Mutating an antibody Fv against a Salinarchaeum protein

The target is the halobacterial output domain-containing protein from Salinarchaeum.

Target sequence: MGDNGATPASVRVVRSLADAQGMDPSELTFRLGDVIDTDALDAMAAHDGNGWELSFEVEDHEVRVVPGEPIVVDGTEYH

Starting Fv, numbered sequentially along each chain: VH: EVKLHQSGAELVNPGASVKISCKAPGYTFTNYYMEWVKQRPGHGLEWIGEINLKNGRTNYNEKFKDKATFTADTSSNTAYMQLSSLTSDDSAVYYCAKVHEEYWGQGTTVTVSS VL: DIELTQSPSSMYASLGERVTITCKASQDIYDFLNWFQQKPGKSPKTLIYHADKLADGVPSRFSGSGSGQDYSLIISSLEFEDMGIYYCLQHLWPPFTFGGGTKLELK

Nothing here is measured: the structures are predicted, and the binding changes are computed from them.

Step 1. With heavy Y33->N/light Y30->I/light Y49->H, the Fv is predicted to bind about as well as the starting design. Heavy N33 gives up the tyrosine's packing against target T29, F30 and R31 and its hydrogen bond to target D34, while light H49 loses only faint contacts. The pose shifts, and light I30 lies against target V11, V14, R15 and P25. This new packing may offset the losses. The starting design remains the current lead.

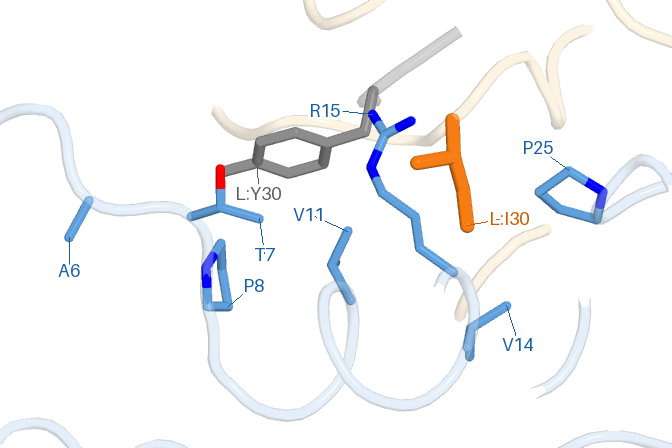
Light Y30->I near target P8, V11, V14 and P25, with the old side chain gray, the new one orange and target residues blue. Here and below, any dashes link polar atoms that lie close in one sampled model; only those that persist from model to model count as bonds in the text.

Step 2. Heavy H100->F is predicted to bind better. In CDR-H3, the histidine only grazes target S26, L28 and R31, whereas phenylalanine rests against S26, and light W93 also gains contact with target V14. The larger, less polar ring plausibly fits more snugly. This variant becomes the current lead.

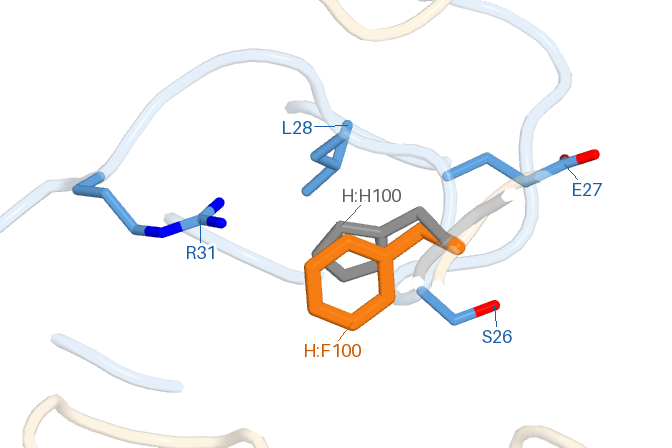
Heavy H100->F beside target S26, E27, L28 and R31.

Step 3. Heavy N52->Q leaves predicted binding essentially unchanged. One extra methylene turns a faint CDR-H2 contact with target T29 into a hydrogen bond to its backbone. Ordering a longer side chain and stripping away its water may cost as much as the bond returns. The mutation is not kept.

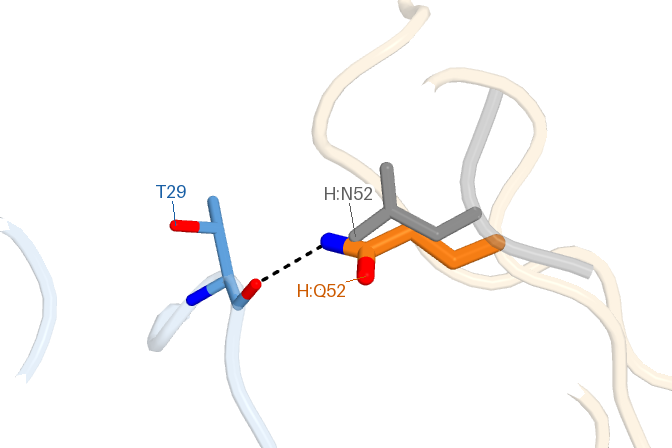
Heavy N52->Q beside target T29.

Step 4. The combination heavy E35->R/heavy F100->Y/light Y30->P is predicted to bind far worse and is dropped. No reliable pose emerges, so any explanation rests on the old contacts. Heavy E35 forms a salt bridge with target R31, which arginine would be expected to repel. Proline also removes the light Y30 ring from target P8 and V11. The effect of the added hydroxyl at heavy 100 cannot be separated out.

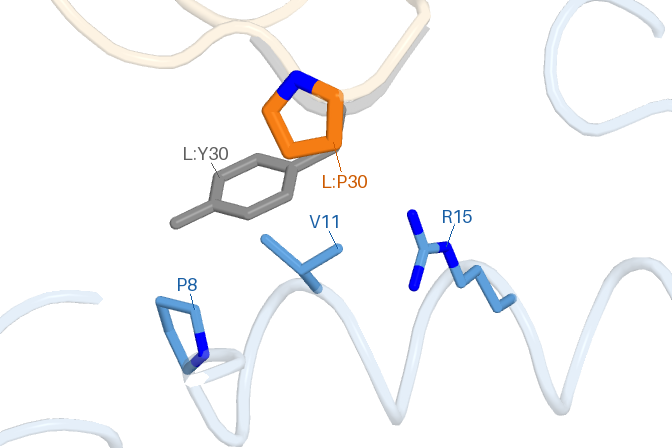
Light Y30->P, laid onto the earlier design's pose, near target P8, V11 and R15.

Step 5. Predicted binding is much worse with heavy Y33->V/heavy R57->Y/light W93->I, and the current lead stays. The variant cannot be placed with confidence. Valine cannot reproduce the hydrogen bond from heavy Y33 to target D34, nor tyrosine the salt bridge from heavy R57 to the same carboxylate. Isoleucine offers less surface than light W93 to target S10, V14 and T38. Any of these could contribute.

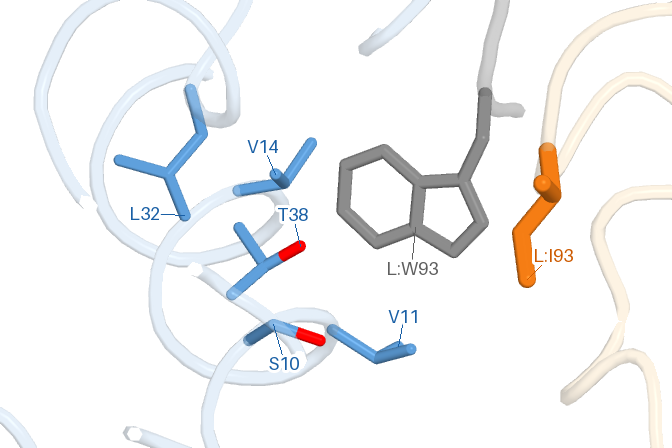
Light W93->I among target S10, V11, V14, L32 and T38.

Step 6. Heavy F100->G/heavy E102->K/light Y49->R/light H91->N is predicted to bind far better. At light 49, a framework position, a tyrosine lying against target D24 becomes an arginine that contacts target S26 and pairs with the negative charge of target E27. Light N91 replaces packing on target S26 with a hydrogen bond to its backbone, and heavy N59 gains one to target D34. Glycine at heavy 100 may make room for this arrangement, while heavy 102 has no stable target contact before or after. No mutation can be credited alone, and all four enter the current lead.

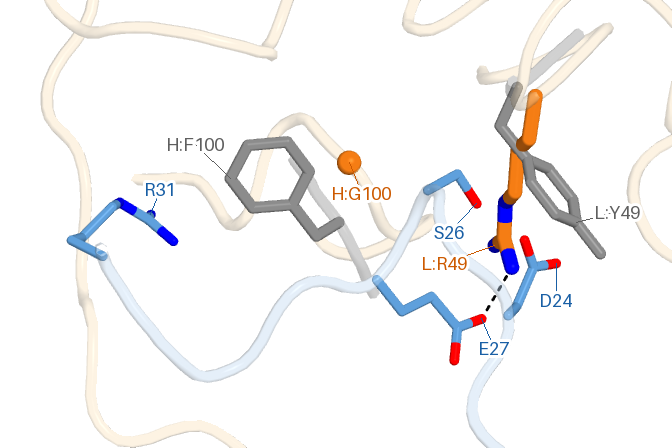
Light Y49->R and heavy F100->G around target D24, S26, E27 and R31.

Step 7. An Fv carrying heavy Y33->I/light Y30->R/light N91->T/light W93->Y is predicted to bind far worse and is set aside. Its pose is uncertain, but all four positions engage the target in the current lead. Isoleucine lacks the ring and hydroxyl that heavy Y33 presents to target R31 and D34. Arginine at light 30 would bring a positive charge to the nonpolar target P8 and V11, close to target R15, probably a poor match.

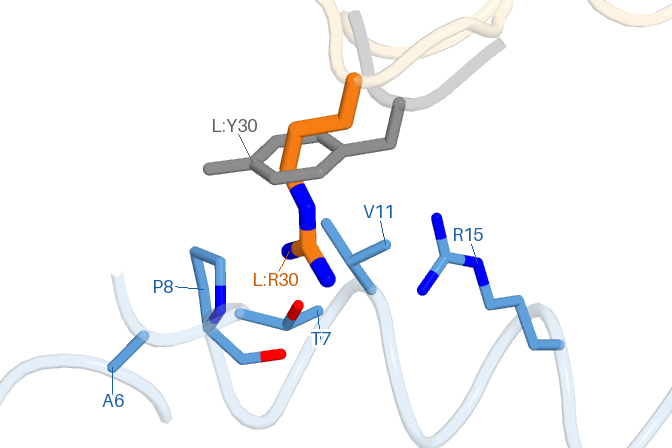
Light Y30->R, laid onto the earlier design's pose, near target T7, P8, V11 and R15.

Step 8. Heavy Y33->A/heavy E35->R/heavy E50->K/light F32->M is also predicted to bind far worse, leaving the current lead in place. There is no dependable pose to inspect. Two acids near target R31 become bases, including its salt bridge partner heavy E50, so repulsion is a likely factor. The variant also loses the heavy Y33 ring and the light F32 ring, which covers target V14, P25 and L28.

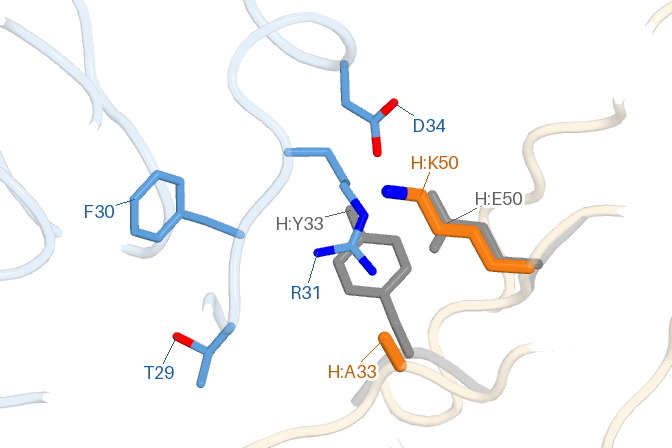
Heavy E50->K and heavy Y33->A, laid onto the earlier design's pose, near target T29, F30, R31 and D34.

Step 9. Heavy N52->Q, tried again on the current lead, is predicted to bind worse and is not kept. Asparagine brushes target E59, and glutamine merely brushes target T29, without the hydrogen bond of step 3. Heavy N59 loses its bond to target D34, and heavy K98 comes near the like charge of target R31. The effect of a mutation evidently depends on the surrounding sequence.

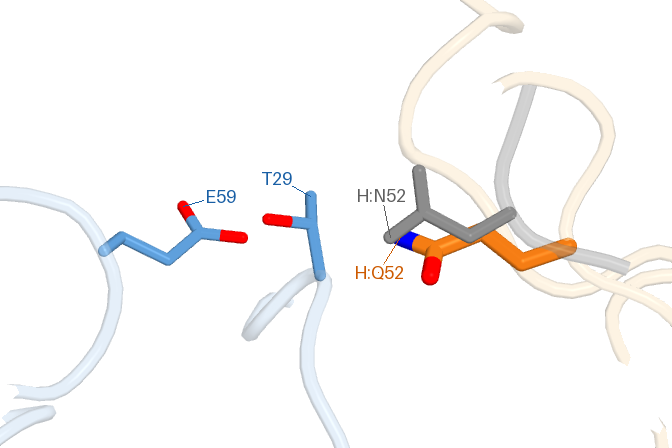
Heavy N52->Q with target T29 and E59.

Step 10. On its own, heavy Y33->L is predicted to bind worse. Leucine preserves this CDR-H1 position's packing against target T29, F30 and R31 but cannot hydrogen bond to target D34. Other contacts slip too, including the bond from light N91 to target S26. This suggests that hydrophobic bulk alone is not enough here, and the tyrosine stays.

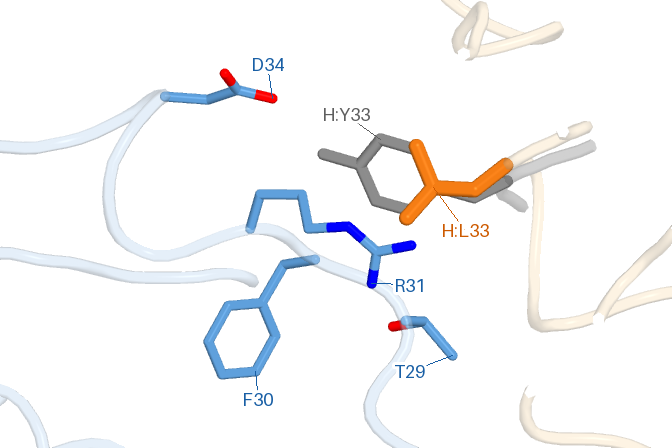
Heavy Y33->L beside target T29, F30, R31 and D34.

Step 11. With heavy N59->S/light R49->K/light K53->R/light W93->F, the design is predicted to bind much worse. Each swap looks conservative, yet heavy S59 loses the hydrogen bond to target D34 and light K49 the salt bridge to target E27. Light F93 only skims the surface where tryptophan presses against target S10, V14, L32 and T38. A new salt bridge from light R53 to target D24 apparently cannot compensate, and the current lead stands.

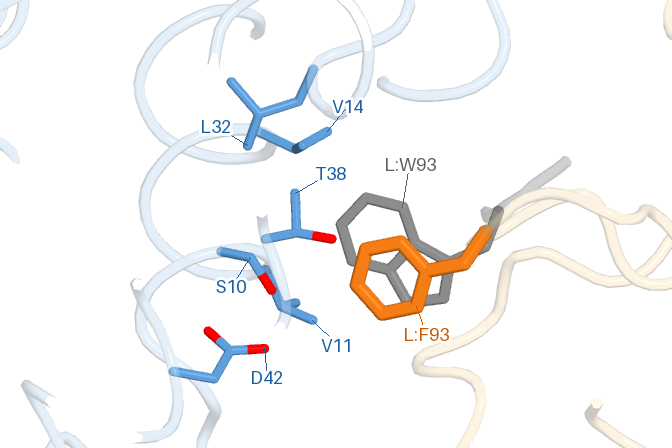
Light W93->F among target S10, V14, L32, T38 and D42.

Step 12. Light F32->W/light W93->Y/light F96->Y is predicted to bind better. In CDR-L1, the larger light W32 keeps target V14 and P25 and trades L28 for V11, which light L92 now contacts too. In CDR-L3, the added hydroxyl lets light Y96 hydrogen bond to target R31, where phenylalanine only packed. These gains seem to outweigh the much looser contact at light Y93 and the loss of two polar links, light R49 to target E27 and light N91 to target S26. All three mutations join the current lead.

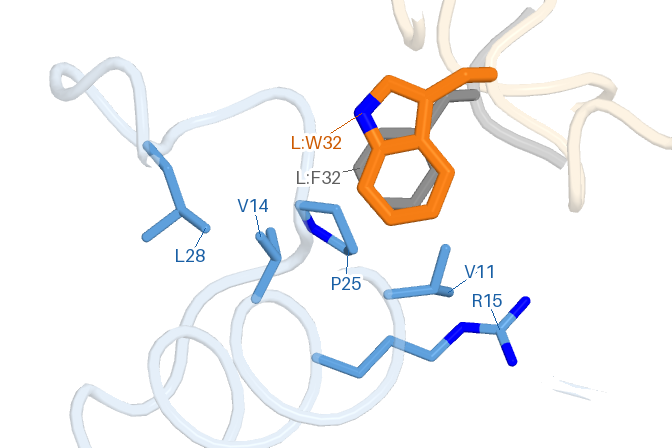
Light F32->W near target V11, V14, R15, P25 and L28.

Step 13. Much worse binding is predicted for heavy T30->L/heavy N31->Y/light Y30->F/light Y93->L, so none is carried forward. With the pose unresolved, the cause is unclear. Phenylalanine lacks the hydroxyl with which light Y30 presumably bonds to the backbone of target A6, and the two bulkier heavy residues may crowd target T29. Light Y93 has little direct contact to lose.

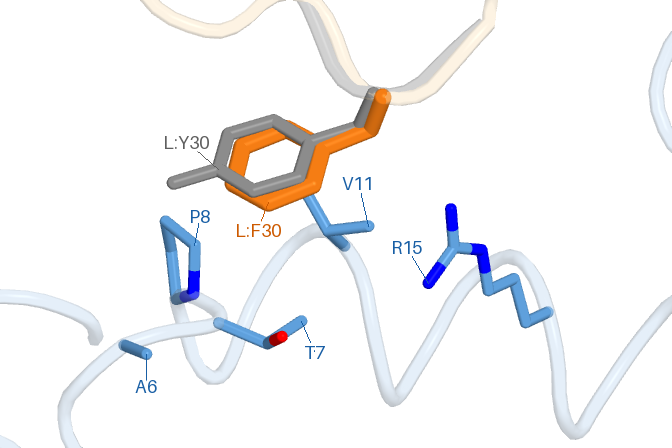
Light Y30->F, laid onto the earlier design's pose, near target A6, T7, P8 and V11.

Step 14. Heavy E35->D/heavy R57->S/light Y30->W/light L92->Q is predicted to bind far worse and is discarded. Heavy D35 keeps the charge but loses the salt bridge to target R31, probably for lack of reach, and heavy S57 loses the one to target D34. Light W30 still covers target T7, P8 and V11, but without the hydrogen bonds to target A6 and R15. The polar light Q92 hardly meets target V11, where leucine packed.

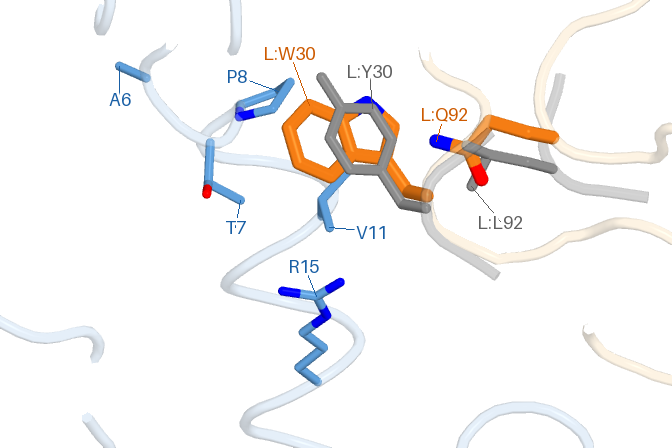
Light Y30->W and light L92->Q near target A6, T7, P8, V11 and R15.

Step 15. The variant heavy N31->H/light R49->Y/light Y96->F is predicted to bind far worse, and the current lead is retained. Heavy H31 loosens the contact with target T29, and light F96 still rests on target R31 but cannot hydrogen bond to it. Light Y49 contacts target S26 as arginine does, though it removes a positive charge near acidic target residues. These modest contact changes do not fully explain so large a drop.

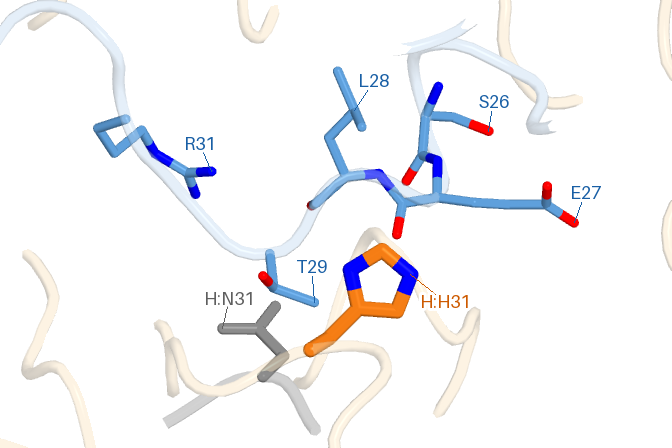
Heavy N31->H near target S26, E27, L28, T29 and R31.

The best design overall comes from step 12 and is predicted to bind far better than the start, with moderate confidence in its modelled interface. Its net mutations are heavy H100->G/E102->K and light F32->W/Y49->R/H91->N/W93->Y/F96->Y.

Final Fv: VH: EVKLHQSGAELVNPGASVKISCKAPGYTFTNYYMEWVKQRPGHGLEWIGEINLKNGRTNYNEKFKDKATFTADTSSNTAYMQLSSLTSDDSAVYYCAKVGEKYWGQGTTVTVSS VL: DIELTQSPSSMYASLGERVTITCKASQDIYDWLNWFQQKPGKSPKTLIRHADKLADGVPSRFSGSGSGQDYSLIISSLEFEDMGIYYCLQNLYPPYTFGGGTKLELK

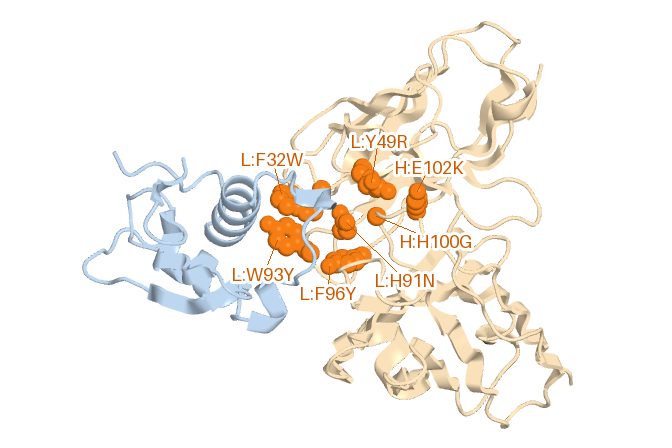
The final complex, with the target pale blue, the binder pale orange and side chains that differ from the start as orange spheres.

The predictions favor a binder that meets target R31 and D34 with complementary charges and hydrogen bonds. Target R31 takes glutamates at heavy 35 and 50 and a tyrosine at light 96, while target D34 takes heavy R57 and N59. Heavy Y33 serves both, and even leucine there lowers predicted binding. Nearby, heavy N31 rests against target T29.

On the nonpolar patch of target P8, V11, V14 and P25, the predictions favor aromatic and aliphatic side chains: light Y30, W32 and L92. Near target S26 and E27, they favor a small heavy G100 with a basic light R49 and a polar light N91, although these arrived as a group.

Changes to avoid are positive charges facing target R31, shorter side chains in the network around target R31 and D34, and loss of the hydrogen-bonding tyrosine hydroxyls. Most of these warnings are inferred from combined mutations, and a shifted pose can absorb some losses, so each change needs to be judged in the design that will carry it.